The starting design is a 63-residue minibinder with two helices, the first of which lies against a DUF4426 domain-containing protein from Oceanospirillaceae. All structures and outcomes here are computed rather than measured, with each edit judged by how a structure prediction rates the interface.

Target sequence: MNVYQFLQTHRSRLIQYLTIGFALLFASLSWAEQKITVGDYEVHYSAFNSSFLQPKVAESYGIQRSKYRGVVNITVLKKGADGKTTPARAFIKGKVKNLIEQTNNLNFRPIIESDAIYHIAEFKISSEDTLTFNLDIQPDPNQPAFPLSFRQAVYPE

Starting binder sequence: SMHKELFRVEVLKRFMAYLRYMRKEKKKKEAEGEEGAEDVAVPTFLIDVIEKLKDRVMEELSQ

In silico complex, binder last:
């Protein structure tokens, strides 16, 4: 078997590994684009299908897993004078809007862990759609809330 | 922990986006017929393999 015959015989397996590797690499490289910085605050945001959560994790946080139910997470970090960030609890209000301009309020609740604070809300996924999230985030009650808007494609999956 | 779970979720979101793109390309090439047969053979075969792995990836990320 020469080099050409070996490559022909194993072409599909080699392509499979390269494609999976590229997908995982691109996923890792794109992660940091889901944040904004406002003053000393760094706000990370993500919206996803609740079916992506492991069953035990969803149960632990009171989240119902469903292909028709999404979760949005907001994580707020505050930069201190020493340059270190610490998790911050925030008051968050907002709405989610679908492509036909129907809006629903989001009800955020905190999840407090030893090293982190998350703010989650659930929303409906009726069909393939692109949702617009319009949020007001207030980590300091003595200062005005600041806006955060982003879009997320959602699928019942 | 929730931190690890959110990381796994972001990886899964991107993988599912890739699978949807690959399915769209497979359907497009099937609808176009045989004119692109040489070009279709490589991506179509890859699409089929990736879709067979989908349930395994979903199961591992859902554990």
């Amino acid at each position: 078997m020469n080099v050409y015959q070996f490559l022909q015989t194993h072409r599909s397996r080699l392509i499979q590994y390269l494609t999976i590797g590229f997908a995982l690499l691109f996923a890792s490289l794109s992660w940091a684009e889901q944040k904004i910085t406002v003053g000393d605050y760094e706000v990370h945001y993500s919206a996803f299908n609740s079916s992506f959560l492991q069953p035990k994790v969803a149960e632990s946080y009171g989240i119902q897993r469903s292909k028709y139910r999404g979760v949005v997470n907001i994580t707020v970090l505050k930069k201190g004078a020493d340059g270190k960030t610490t998790p911050a609890r925030a008051f968050i209000k907002g709405k989610v809007k679908n492509l036909i301009e129907q809006t629903n309020n989001l009800n955020f609740r905190p999840i407090i862990e030893s090293d982190a604070i998350y703010h989650i809300a659930e929303f409906k996924i009726s069909s393939e759609d692109t949702l617009t999230f319009n949020l007001d985030i207030q980590p300091d009650p003595n200062q005005p809330a600041f806006p955060l808007s982003f879009r997320q494609a959602v699928y019942p999956e | 922990s929730m931190h690890k779970e959110l990381f796994r979720v972001e990886v899964l979101k991107r993988f599912m986006a890739y699978l949807r793109y690959m399915r769209k390309e497979k359907k497009k090439k099937e609808a176009e017929g045989e004119e692109g047969a040489e070009d279709v053979a490589v991506p179509t075969f890859l699409i089929d393999v990736i879709e067979k792995l989908k349930d395994r990836v979903m199961e591992e990320l859902s554990q």

Target residues are always labelled as such; the others belong to the binder. M2, L6, V9, L12 and M16 form a nonpolar stripe over the aromatic target residues Y61, Y118, F48 and F52. Alongside it, hydrogen bonds join E5 to target Q54, E10 to target Q34 and S46, and K13 to target A47 and Q152.

## Step 1: Positions 3 and 20

H3→R/R20→H alters both ends of the contact stripe. H3 hydrogen-bonds through its backbone to target Y118, while R20 rests on target Y155 and forms a salt bridge with target E157. The pair is predicted to stabilize the complex and becomes the running best. R3 keeps the backbone bond, H20 retains both partners, and K24 gains a salt bridge with target E128. That added pairing may help, though neither edit can be credited alone.

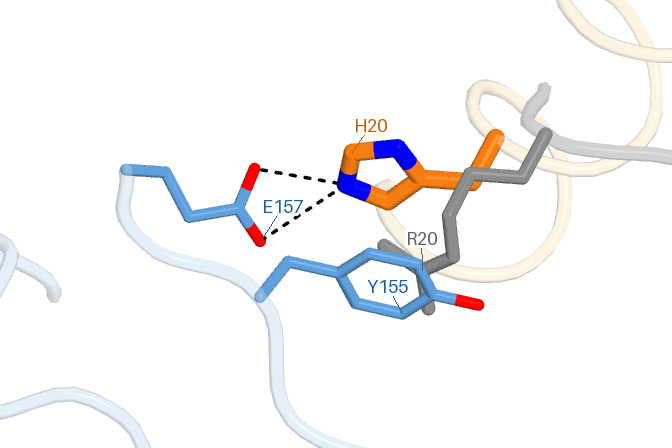
R20→H beside target Y155 and E157, with the old side chain gray, the new one orange and target residues blue. Dashes in these pictures mark polar contacts in a single prediction; the discussion ignores those that don't recur across predictions.

## Step 2: Positions 2 and 46

In M2→L/L46→A, the methionine lies against target Y61 and Y118, whereas L46, on helix 2, has no lasting contact. The variant scores above the running best and replaces it. The binder shifts, and L2 adds contact with target I111 and a backbone hydrogen bond to target Y61. Branched leucine plausibly fits this hydrophobic patch more closely.

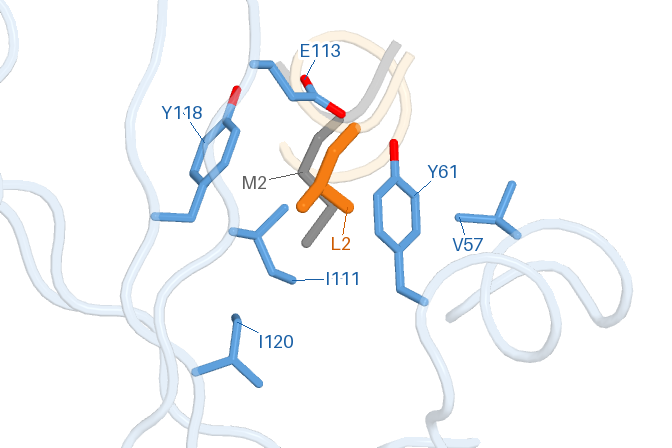
M2→L among target Y61, I111 and Y118.

## Step 3: Positions 2, 18 and 21

L2→M/Y18→F/Y21→W exchanges the leucine touching target Y61, I111 and Y118, along with two tyrosines that lack stable partners. Binding is predicted to be impaired, and the edits are dropped. M2 misses target I111, F18 only grazes target A23, and W21 finds no partner. This fits a preference for leucine at position 2, without isolating it.

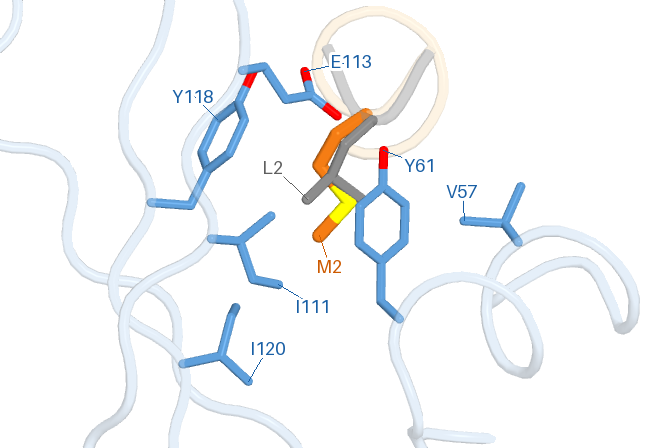
L2→M near target Y61, I111 and Y118.

## Step 4: Positions 5, 12 and 38

The edits are E5→K/L12→M/E38→H. E5 hydrogen-bonds to the side chain and backbone of target Q54, L12 touches target F52, and E38 has no regular partner. The result scores far below the running best, and no reliable pose emerges. Lysine cannot accept hydrogen bonds as glutamate does, which makes position 5 the leading suspect.

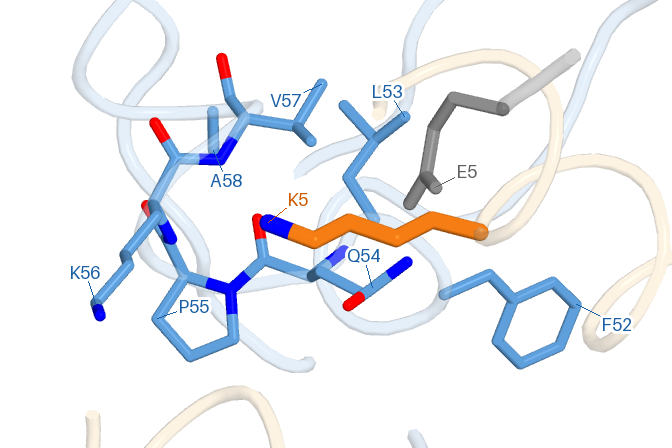
E5→K near target L53, Q54 and V57, with the variant overlaid on the earlier pose.

## Step 5: Positions 6 and 45

L6→Y/F45→W enlarges two side chains: L6 sits against target F48 and Y118, while F45 makes no persistent contact. These edits are predicted to destabilize the complex severely. The binder can no longer be placed with confidence, perhaps because tyrosine is too bulky for the space beside the two target rings.

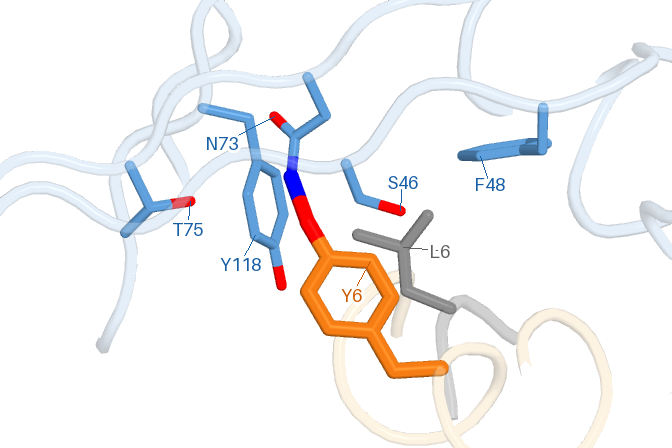
L6→Y beside target F48, N73 and Y118.

## Step 6: Positions 38, 46 and 63

E38→I/A46→S/Q63→L involves two helix 2 residues without steady partners and the terminal glutamine, which brushes target P55. It scores about level with the running best, which is retained. In a shifted pose, L63 meets target F52 and Q54. Contact from a mobile chain end may be worth little.

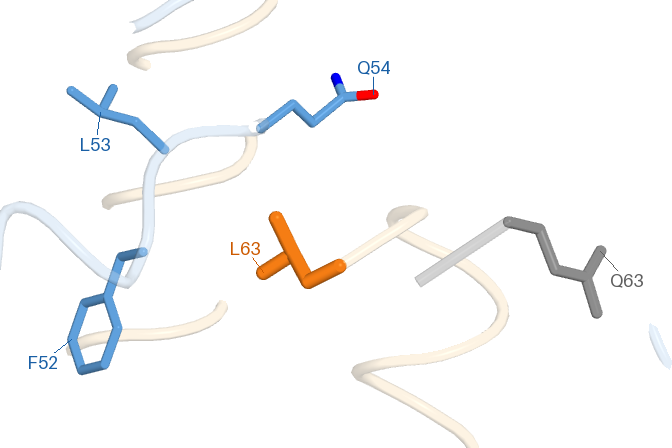
Q63→L near target F52, L53 and Q54, with the old binder overlaid on the new pose.

## Step 7: Positions 3 and 18

R3→M/Y18→R replaces an unengaged tyrosine and an arginine that, in the running best, pairs with target D115 and bonds through its backbone to target Y118. Predicted binding is essentially unchanged, and neither edit is kept. The pose moves, M3 preserves the backbone bond, and R18 and F15 reach target F26. Either the salt bridge matters little or the new packing offsets its loss.

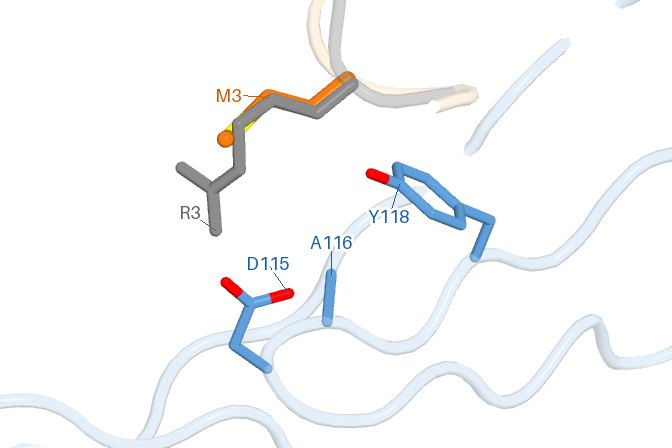
R3→M beside target D115, A116 and Y118.

## Step 8: Positions 21, 43 and 46

Y21→W/P43→L/A46→L changes three residues that have no consistent contact with the target. The combination is predicted to improve binding greatly and becomes the running best. The binder repositions against a helical stretch of the target: W21 covers target Y17, I20 and L24, L43 touches target Y17, and L46 meets target L14, Y17 and L18.

A second hydrophobic surface is the likely source of the gain, and removing proline may also steady helix 2. W21 has no partner in step 3, nor L46 in the starting design, so their value appears to depend on the surrounding residues.

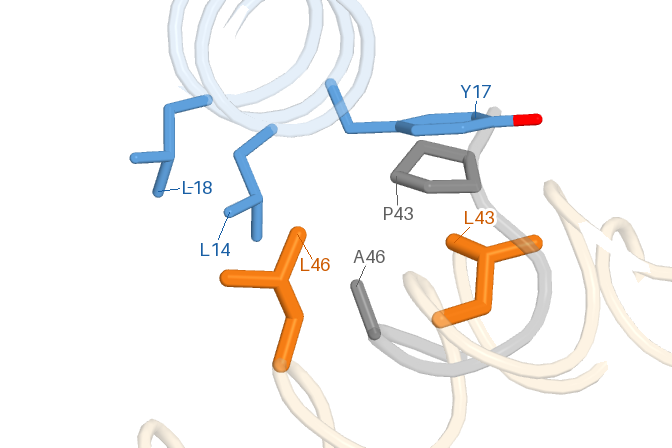
P43→L/A46→L with target L14, Y17 and L18.

## Step 9: Positions 6, 20 and 62

Next comes L6→R/H20→L/S62→T. L6 lies on target F48 and Y118, H20 now bonds to target E128 and touches target Y155, and S62 skims target Q54. The variant falls far below the running best in score and yields no trustworthy pose. Burying a charge at position 6 is probably costly, and leucine cannot supply the histidine's hydrogen bond.

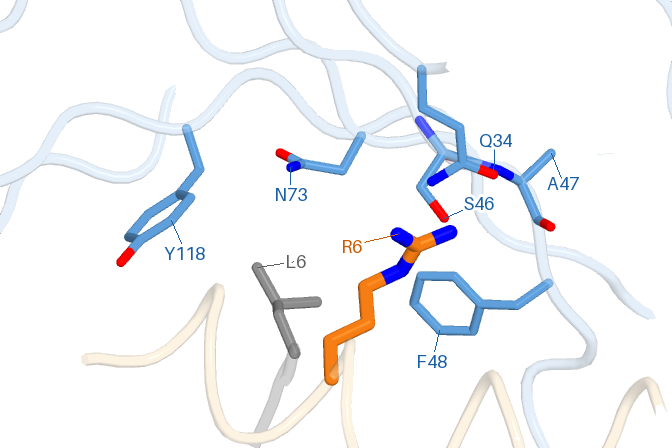
L6→R near target F48 and Y118, with the variant superimposed on the earlier pose.

## Step 10: Positions 6 and 38

L6→K/E38→A removes the leucine on target F48 and Y118 and a glutamate that now hydrogen-bonds to target H10 and pairs with target R13. Strong destabilization of the complex is predicted. K6 merely grazes target W31, and A38 touches target R13 without any polar bond. Both contact surfaces lose interactions, so either edit could be responsible.

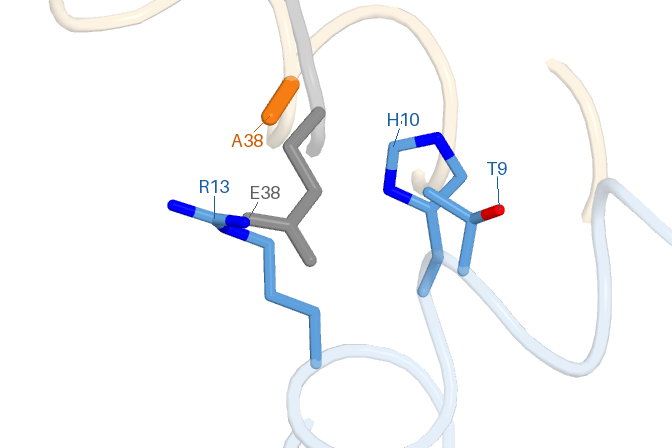
E38→A beside target T9, H10 and R13.

## Step 11: Positions 1 and 7

S1→K/F7→V affects a serine that lightly touches target Y61 and E113 and a phenylalanine with no stable partner in this pose. It scores far below the running best. K1 remains peripheral and V7 unengaged, while L2 loses target I111, L6 loses target Y118 and R14 loses target W31. The edited residues' own contacts do not explain so large a drop.

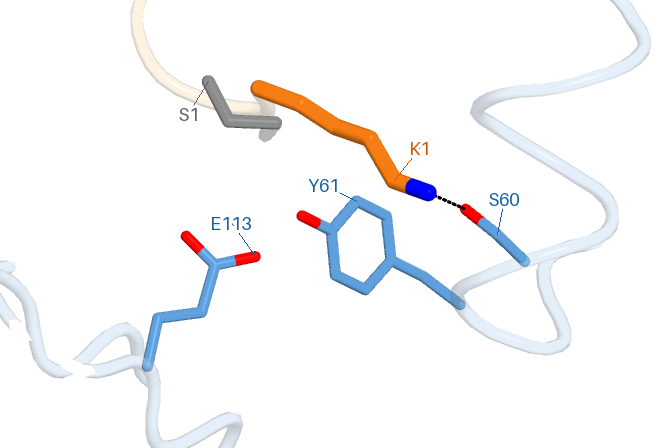
S1→K near target S60, Y61 and E113.

## Step 12: Positions 5 and 25

E5→D/E25→A shortens two glutamates, the first bonded to target Q54 and the second just reaching target Y17. The pair is predicted to impair binding sharply. D5 holds the backbone of target Q54 but loses the bond to its side chain, and A25 has no partner. Since aspartate keeps the charge, reach may be what counts at position 5, although the other edit could contribute.

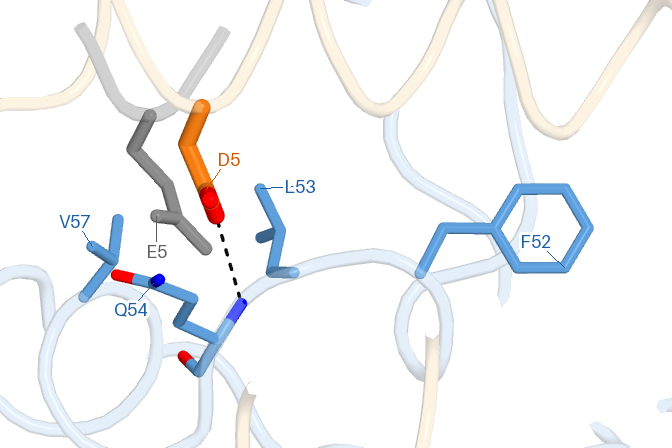
E5→D with target F52, L53, Q54 and V57.

## Step 13: Positions 5, 8 and 10

E5→N/R8→E/E10→N changes three polar contacts. E5 bonds to target Q54, R8 to the backbone of target F52, and E10 to target Q34 and S46. This variant scores below the running best. N5 bonds to the backbones of target F52 and Q54, but E8 and N10 largely disengage, and L6 loses its aromatic partners. The bonds from N5 may soften the loss.

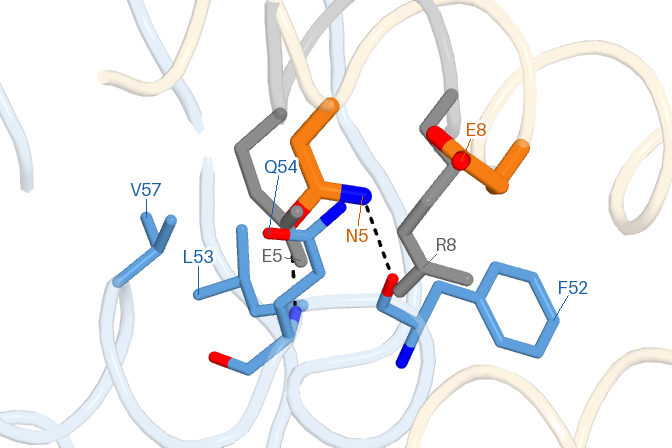
E5→N/R8→E near target F52, L53, Q54 and V57.

## Step 14: Positions 2 and 10

L2→A/E10→D trims the leucine on target Y61, I111 and Y118 and the glutamate bonded to target Q34 and S46. The complex is predicted to be much less stable. A2 retains only target Y118, D10 just brushes target S28, and L6 leaves target F48 and Y118. The shorter side chains seem unable to keep this part of helix 1 seated.

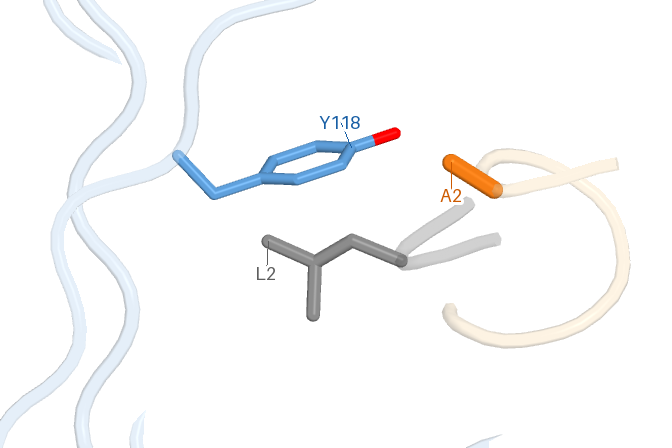
L2→A beside target Y118, with the old binder superimposed on the new pose.

## Step 15: Positions 3 and 21

In R3→Y/W21→F, the arginine contributes a backbone bond to target Y118, and the tryptophan spans target Y17, I20 and L24. The score lands far below that of the running best. Y3 keeps the backbone bond, as every residue tried there does, but F21 makes no lasting contact. The larger indole ring is probably needed to reach the target helix.

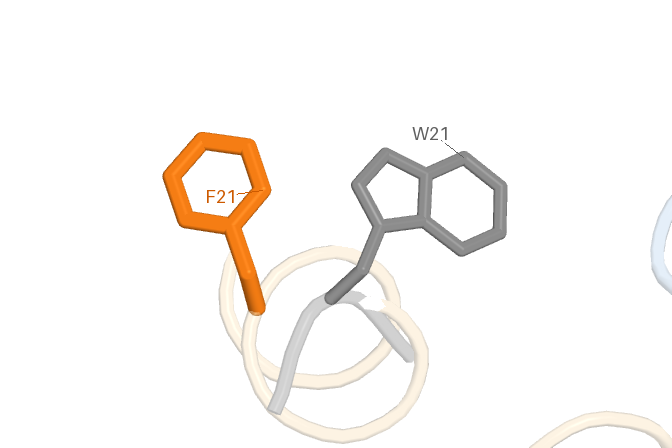
W21→F, with the old binder overlaid on the new pose and no target residue near enough to draw.

## Step 16: Positions 20 and 43

H20→R/L43→P restores two starting residues, where H20 engages target E128 and Y155 and L43 touches target Y17. The reversal is predicted to destabilize the complex greatly. R20 regains its salt bridge with target E157, but the pose shifts and P43 has no partner. Proline lacks the amide hydrogen used in helical bonding and may distort helix 2, though the two effects are not separated.

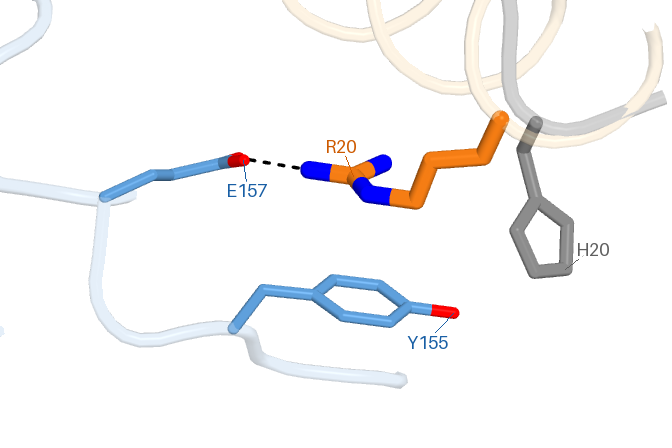
H20→R near target Y155 and E157, with the old binder placed on the new pose.

## Step 17: Positions 14 and 18

R14→Y/Y18→W alters the middle of helix 1. R14 leans on target L29 and W31, while Y18 touches target G21 and L25 and bonds to the backbone of target Y17. The variant roughly ties with the running best and is not adopted. Y14 now meets target L25, and W18 meets target L18 and G21, apparently an even exchange of contacts.

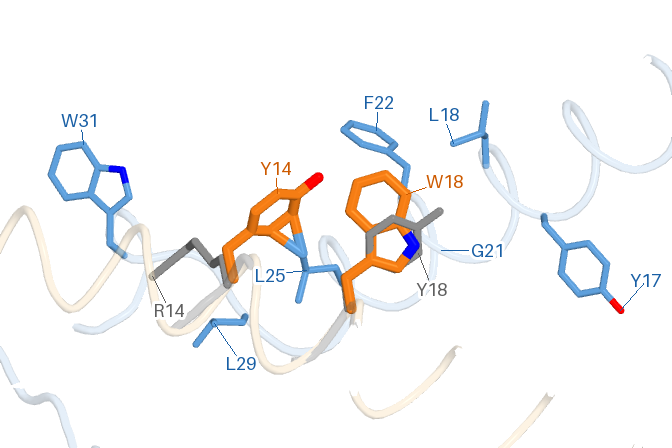
R14→Y/Y18→W among target Y17, L18, G21, L25, L29 and W31.

## Step 18: Positions 6 and 10

L6→S/E10→Q replaces the leucine against target F48 and Y118 and the glutamate bonded to target Q34 and S46. Predicted binding is badly impaired. S6 has no firm contact, Q10 only skims target Q34, and K13 loses target S46 and F52. Serine is probably too small and polar for its site, and a neutral amide may accept hydrogen bonds less well than a carboxylate.

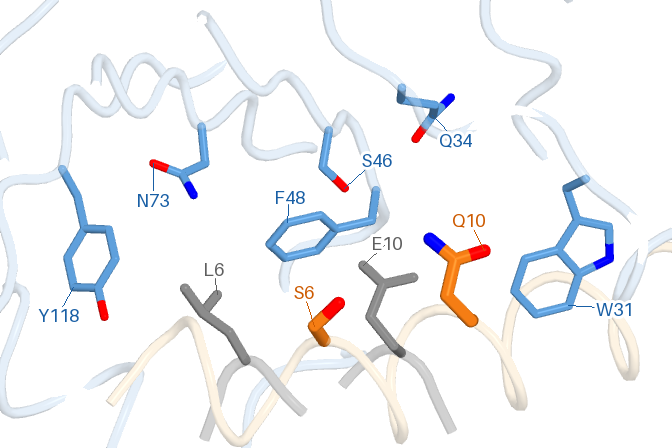
L6→S/E10→Q with target Q34, S46, F48 and Y118.

## What the target wants

The overall best is the design from step 8, which scores far above the start and has a confidently predicted interface. It carries M2→L/H3→R/R20→H/Y21→W/P43→L, with position 46 returned to its original leucine.

Final binder sequence: SLRKELFRVEVLKRFMAYLHWMRKEKKKKEAEGEEGAEDVAVLTFLIDVIEKLKDRVMEELSQ

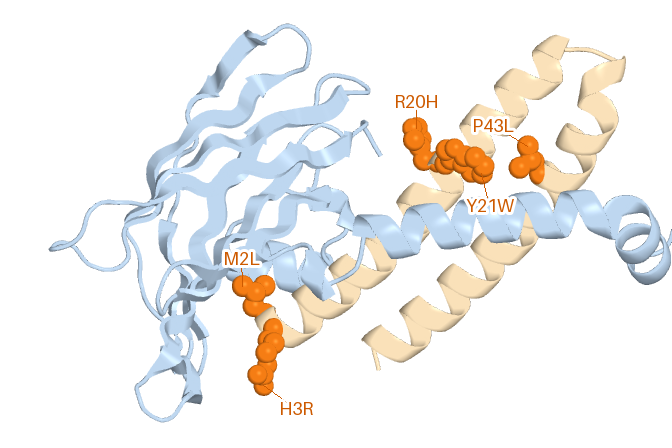
The final complex, with the target pale blue, the binder pale orange and side chains that differ from the start as orange spheres.

Because every step combines edits, preferences at single positions remain inferences. On helix 1, the predictions favor medium-sized nonpolar side chains against the target's aromatic surface: L2 at target Y61, I111 and Y118, and L6 at target F48 and Y118, with V9, L12 and M16 continuing over target F52. They also favor full-length glutamates, E5 for target Q54 and E10 for target Q34 and S46. K13, H20 and K24 supply further polar contacts.

Against the target's helical stretch, the favored arrangement is a large aromatic W21 together with L43 and L46, clustered around target Y17, while acidic E38 pairs with target R13. Positions 3, 14 and 18 appear more tolerant. The predictions argue against charged, small polar or bulky aromatic residues at position 6, shorter side chains at 2, 5, 10 and 21, charge reversal at 5, and proline at 43.